# Designing a minibinder against a cytochrome c-type biogenesis protein H domain

The target was the cytochrome c-type biogenesis protein H Ig-like domain-containing protein from Caballeronia.

Target sequence: MPDLAPYIAQQAQKNIDKTRSIFATGSAASLEVRVRLSPALTQRVRPTDTVFVYALADDGSRMPLAVQRLSANQFPATVYLDDSMSMTPSRRLSDFAHVSIDARVSATGQARPAPGDLTGSSGPVSTKDAGVIEVTIGEFVR

Starting binder: DEYRGSIKYPEGNEASFYFDKKTGLYLFLILFKGRRFDFVRDVKDDAAAAKKAEILFIYVEWENN

The predicted pose of the binder on its target:
């Protein structure tokens, strides 16, 4: 019978080399986001209201690259967004050099923004060099 | 496939996840407004699967609401 050990060893080394190449050309993004509610809006928010924190690509798509849900009783909150939170395998946070970070309070718990929801945005940030990203929820969704 | 957990949502919606020992992959079943959506993902353990189940529910709601 043919000895398969060299073939298996070769396949293992190819996998290791591919992994190293990925690390050398692209690094996983992990964004630290601090989210707070504007004091002016405290009366409009219940502690049980759903909060979405998510990254948007600057390509016209409204589908989040990464998303995390929390409750309003967690304000002020620090959350981390990374590729484990990708909604689809084909659109990862690490695939984009710049994103915007939005946070939204939803009274209905629905993922899509609706008029009357409360929102805030970081504006454009780097996925590589952003530091701590501050988002203040201070506006209404129109 | 072996049942590993579920998350229940209002209005009868649900996200459940199962581990397939043959492939080492997780199957996710999202029930949203009476419709079923299936996903297969490679996550490391049940804790990661529970987090992924919630993310997939958000995705289904985003696409279908």
């Amino acid at each position: 019978m043919p000895d398969l050990a060299p073939y298996i060893a070769q396949q293992a080394q190819k996998n290791i080399d591919k992994t190293r190449s990925i690390f050398a050309t692209g690094s996983a993004a992990s964004l630290e986001v601090r989210v707070r509610l504007s004091p002016a809006l405290t009366q409009r928010v219940r502690p049980t209201d759903t909060v979405f924190v998510y990254a948007l690509a600057d390509d016209g798509s409204r589908m989040p690259l990464a998303v995390q849900r929390l409750s309003a009783n967690q304000f002020p909150a620090t959350v981390y967004l990374d590729d484990s939170m990708s909604m689809t395998p084909s659109r990862r946070l690490s695939d984009f050099a710049h994103v915007s970070i939005d946070a939204r309070v939803s009274a209905t718990g629905q993922a899509r923004p609706a008029p009357g929801d409360l929102t805030g945005s970081s504006g454009p940030v780097s996925t590589k060099d952003a530091g701590v990203i501050e988002v203040t929820i201070g506006e209404f969704v129109r | 496939d072996e049942y590993r957990g579920s998350i229940k949502y209002p209005e009868g919606n649900e996200a459940s996840f199962y581990f397939d020992k043959k492939t080492g992959l997780y199957l996710f079943l999202i029930l949203f407004k009476g419709r079923r959506f299936d996903f297969v993902r490679d996550v490391k353990d049940d804790a990661a699967a529970a987090k992924k189940a919630e993310i997939l529910f958000i995705y289904v709601e985003w696409e279908n609401n």

All structures and effects on binding described here came from computational prediction, and none was measured.

## The end of the binder's helix and its fourth strand

Judged against the starting design, the first reference, the E61→Q variant had a firmer predicted hold on the target. Near the end of the binder's helix, E61 had touched target Q110 and A111 and hydrogen-bonded to the A111 backbone. Q61 stayed against A111 but bonded to the backbone of target G109. An amide can both donate and accept hydrogen bonds, which may suit this loop's exposed backbone. The variant became the reference.

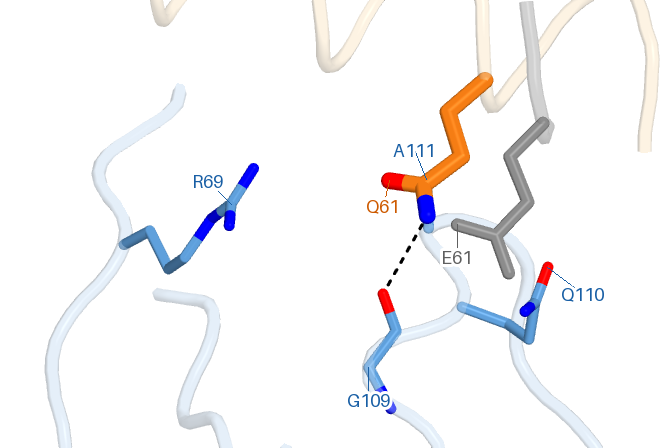
E61→Q near target G109, Q110 and A111, with the old side chain gray, the new one orange and target residues blue. These views use one predicted model apiece and draw its polar contacts as dashes; the text follows the consensus of the predictions, so the two can differ.

With V43→F, the complex was expected to form less readily than with the reference. Neither side chain at this binder loop position made steady contact with the target. Elsewhere, binder R41 lost target P89, while Q61 gained a bond to the target's A111 backbone and W62 reached target M87. These mixed changes did not clearly explain the decline.

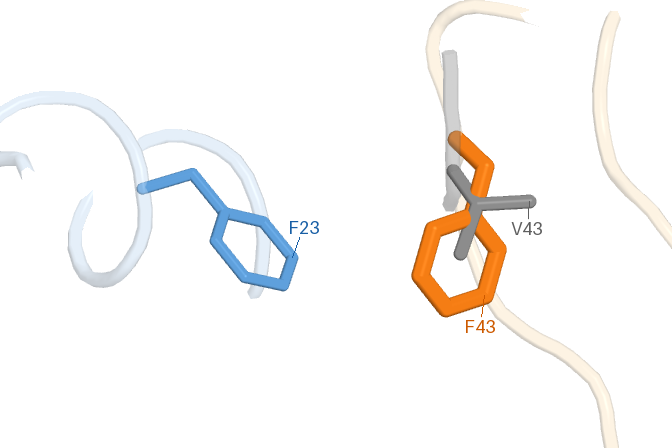
V43→F near target F23, with the old binder laid onto the new pose.

The helix mutations I58→V/Y59→A gave what was likely a far poorer binder. V58 still met target F52 and V67, but A59 kept only M87 from the tyrosine's former partners, target M63, M87 and T88. The binder also shifted position. Shrinking both side chains probably left a largely hydrophobic surface underfilled, though their separate effects were unknown.

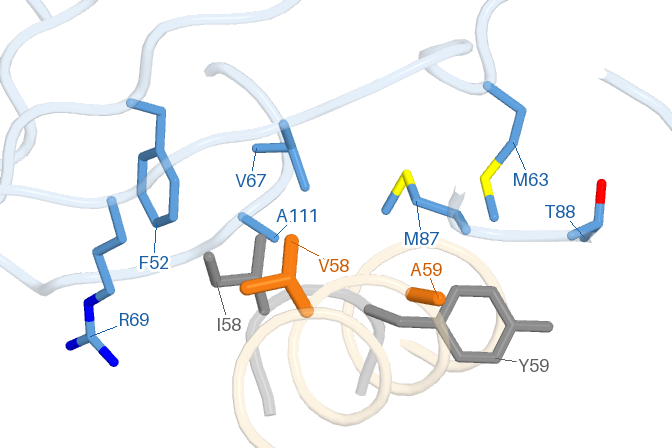
I58→V/Y59→A among target F52, M63, V67, M87 and T88.

The R41→G variant's modelled hold was looser than the reference's. From the binder's fourth strand, R41 had rested against target P89, whereas glycine only grazed target I22 in an altered pose. The lost contact may have mattered, as may glycine's tendency to destabilize strands.

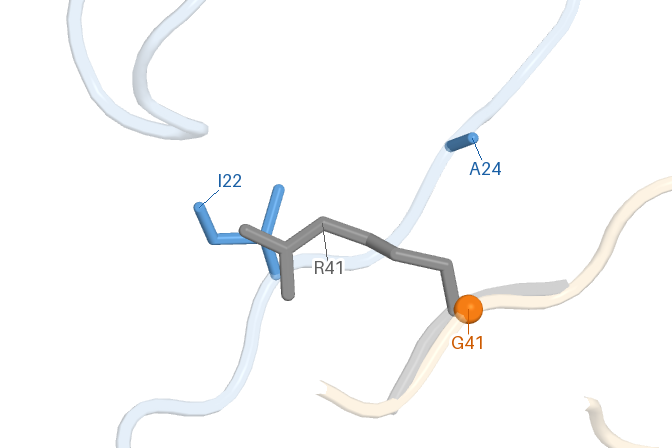
R41→G near target I22 and A24, with the old binder laid onto the new pose.

## The helix face around target R69 and M87

After E54→D in the binder's helix, the complex was predicted to form more readily. E54 had made a salt bridge with target R69, and D54 kept it while also nestling against the arginine. Binder Q61 picked up a bond to the target's A111 backbone as well. The shorter acid may have held the charge pair more snugly. This variant became the reference.

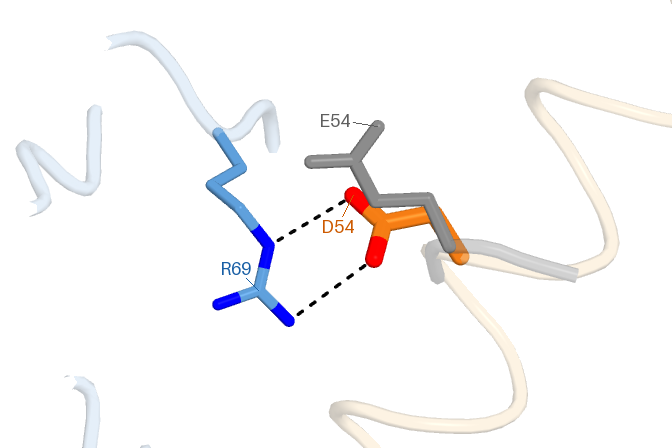
E54→D beside target R69.

D54→W/W62→F likely made a far poorer binder. W54 lay against target V67, Q68 and R69 but could not form the salt bridge, and binder I58 exchanged target V67 and R69 for M87. Further along the helix, F62 retained the tryptophan's contacts except target P113. The lost charge pair and added bulk at 54 were plausible causes, but neither mutation was tested alone.

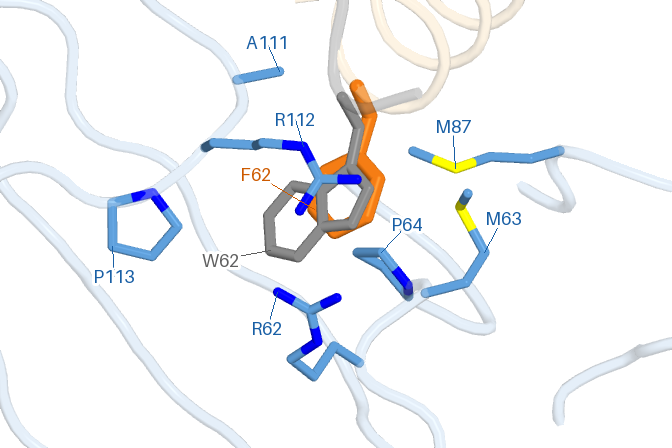
W62→F among target R62, M63, P64, A111, R112 and P113.

The W62→L variant's computed hold was neither firmer nor looser, and the reference stayed. Leucine gave up target R62 and P113 but kept M63, P64, A111 and the backbone hydrogen bond to R112, while binder I58 gained target M87. A smaller hydrophobic residue apparently sufficed here. This cast more suspicion on position 54 in the preceding variant, without proving it responsible.

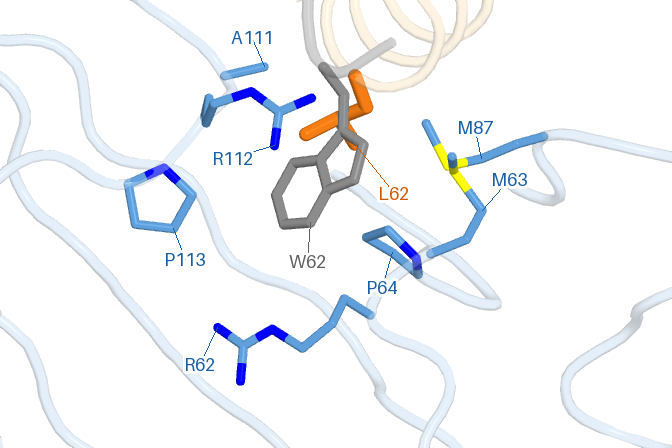
W62→L beside target M63, P64, A111 and R112.

With I55→K, the complex was expected to form far less readily. This helix isoleucine had sat against target V67, M85 and M87. Lysine lost M87, which binder I58 now touched, and brought a charge to a nonpolar patch, where shedding water was probably costly.

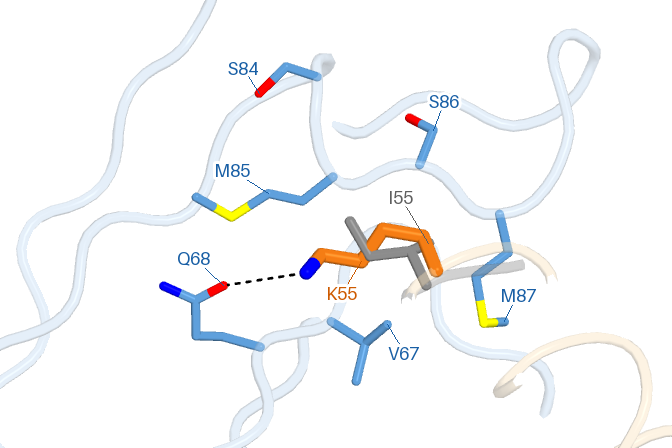
I55→K near target V67, M85 and M87.

I55→L gave a likely poorer binder too, though by a smaller margin. Leucine also kept target V67 and M85 and lost M87, which binder I58 again picked up. Since leucine matches isoleucine in size and is similarly hydrophobic, the result suggested that the position of the branch mattered.

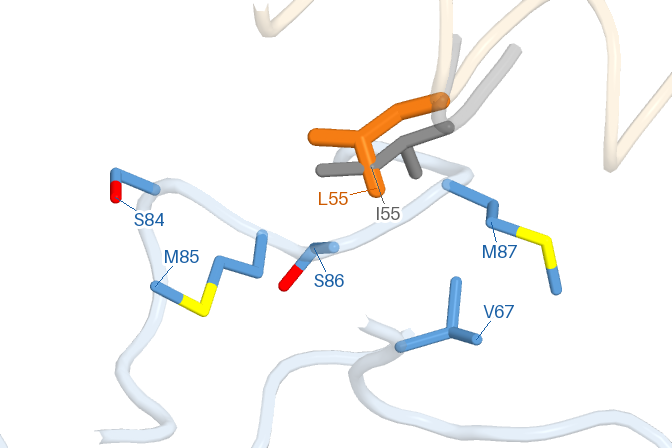
I55→L near target V67, M85 and M87.

## Loop, helix and strand contacts across the interface

Against the reference, the D42→E variant's predicted hold was about the same. D42, in a binder loop, had no steady target partner, while the longer glutamate reached target F23. An acidic side chain offers an aromatic ring little, which may explain the lack of benefit. The mutation was not kept.

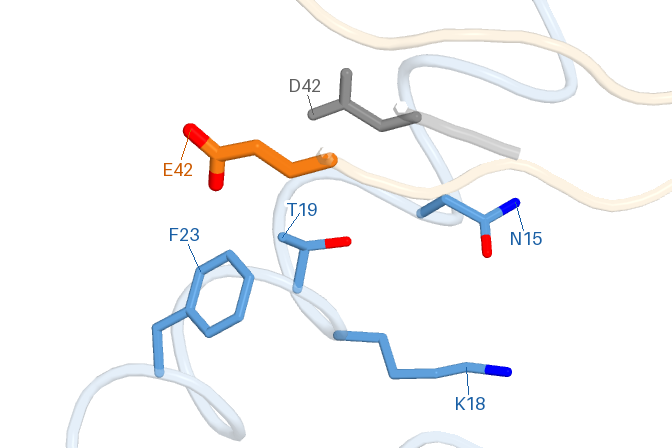
D42→E near target T19 and F23.

After Q61→R/N65→R, the complex was predicted to form far less readily. Binder Q61 and the terminal N65 had both hydrogen-bonded to target Q110. R61 still touched Q110 but lost that bond and its hold on target A111, bonding instead to the G109 backbone. R65 lay close to the like-charged target R112, and the binder moved. Repulsion and lost hydrogen bonds could both have contributed, and the mutations were not separated.

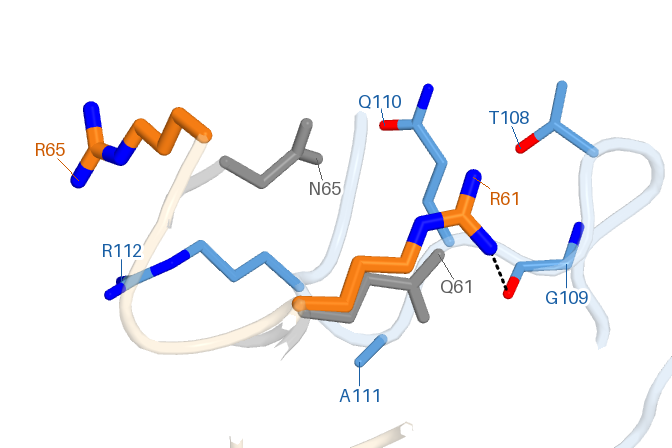
Q61→R/N65→R beside target G109, Q110, A111 and R112.

I55→M likely produced a far poorer binder. Methionine retained only target M85, losing V67 and M87. With the lysine and leucine results, this suggested that the patch favored isoleucine's compact shape, branched close to the backbone, and that hydrophobicity alone was not enough.

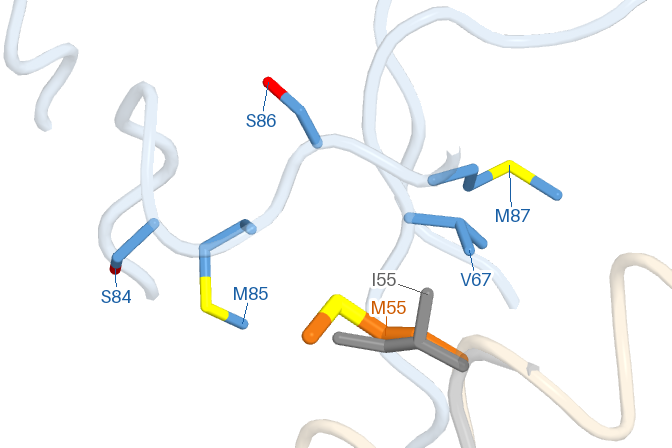
I55→M near target V67, M85 and M87.

The V40→I/Q61→E variant's modelled hold matched the reference's, and neither mutation was kept. On the fourth strand, V40 had touched target Q11, and I40 added A12 and N15, while binder T23 reached target I16. E61 remained against target Q110 and A111 but lost its hydrogen bonds to them. Since glutamine had earlier outperformed glutamate, a gain at 40 may have offset a loss at 61.

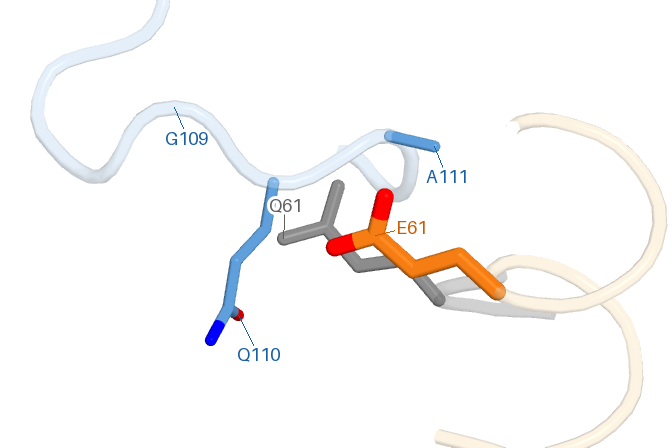
Q61→E beside target G109, Q110 and A111.

## The binder's sheet and the target's N-terminal helix

With D20→V in the binder's second strand, the complex was expected to form far less readily. D20 had no steady target contact, whereas valine met target A5 and I8. The binder shifted, with its Y18 reaching target L4 and its L27 reaching target Y7. The added contacts did not explain the loss, although the aspartate may have supported the binder's own neighboring turn.

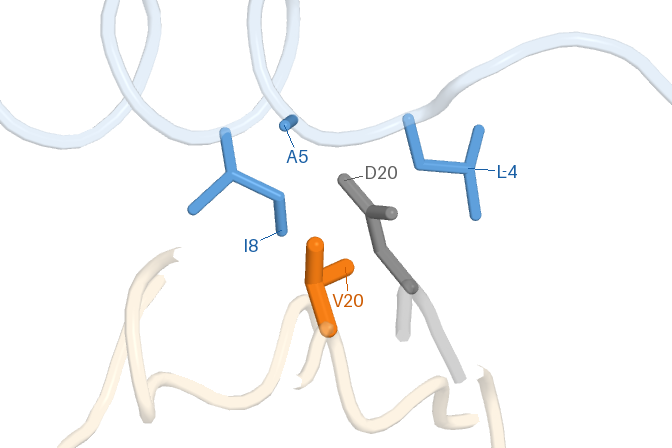
D20→V near target L4, A5 and I8.

D38→P/V40→T in the fourth strand gave a likely better binder. D38 had lacked a steady partner, while proline lay against target Y7, a common pairing of rings. T40 kept valine's contact with target Q11, added A12 and N15, and formed a backbone hydrogen bond to N15. Binder Y18 and L29 also reached target L4. The sheet seemed to sit more fully against the target's helix, though neither mutation could be credited alone. The variant became the reference.

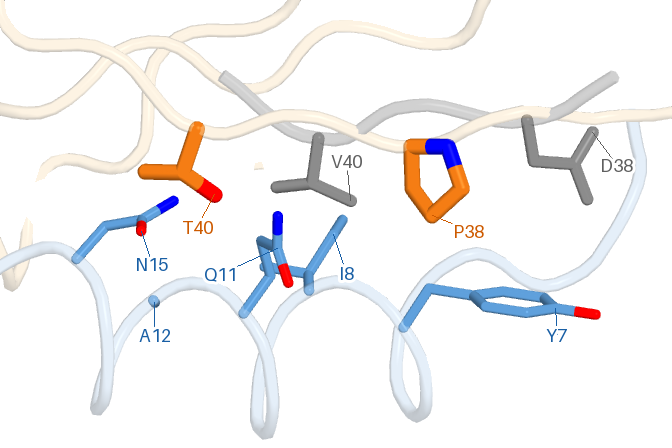
D38→P/V40→T along target Y7, Q11, A12 and N15.

Judged against that reference, the Y3→F variant's predicted hold was essentially unchanged. Y3, in the binder's first strand, had no steady target contact, while phenylalanine touched target M1. Binder L27 and E63 gained target L4 and M63 respectively, but binder L25 and T40 lost target I16 and A12. The changes may have cancelled out, and the mutation was not kept.

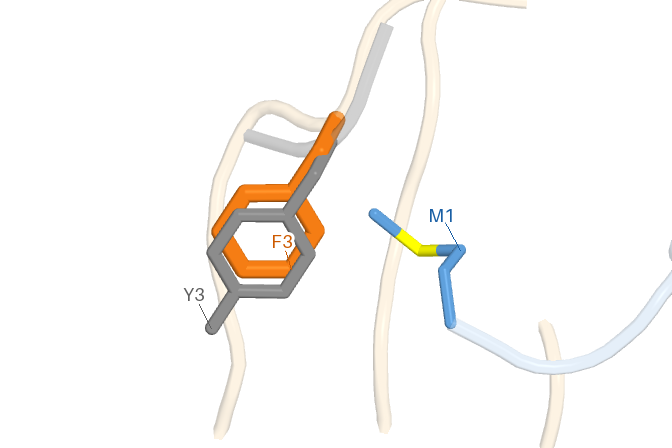
Y3→F beside target M1.

## The whole interface

The best design overall carried D38→P/V40→T/E54→D/E61→Q. It was predicted to bind far better than the starting design, with a confidently modelled interface.

Final binder: DEYRGSIKYPEGNEASFYFDKKTGLYLFLILFKGRRFPFTRDVKDDAAAAKKADILFIYVQWENN

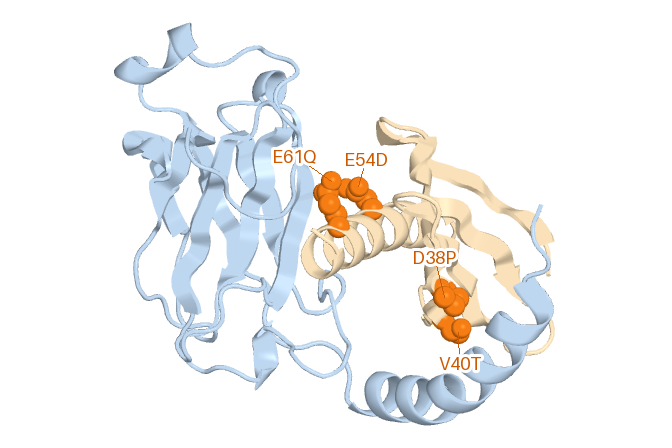
The final complex, with the target pale blue, the binder pale orange and side chains that differ from the start as orange spheres.

The predictions favored a hydrophobic helix face against the target's V67, M85 and M87 patch. Binder position 55 needed isoleucine over any alternative tried, and I58 and Y59 were best not shrunk together. Position 62 accepted either tryptophan or leucine.

Around that core, the predictions favored a short acid at binder position 54 facing target R69, and glutamine at 61 beside the target's G109–A111 loop. Binder K52 bonded to the backbone of target S84 and S86, though it was never varied. On the sheet, the preferred arrangement paired P38 with T40 along the target's N-terminal helix and kept R41 against target P89.

The changes to avoid, according to the predictions, were lysine, leucine or methionine at 55, arginines together at 61 and 65 near target R112, and tryptophan at 54 combined with phenylalanine at 62. Glycine at 41, phenylalanine at 43 and valine at 20 were also disfavored, the last two at positions that had made no steady target contact. Extra contacts alone did not reliably improve predicted binding, and the favored side chains appeared to match the target in shape and charge.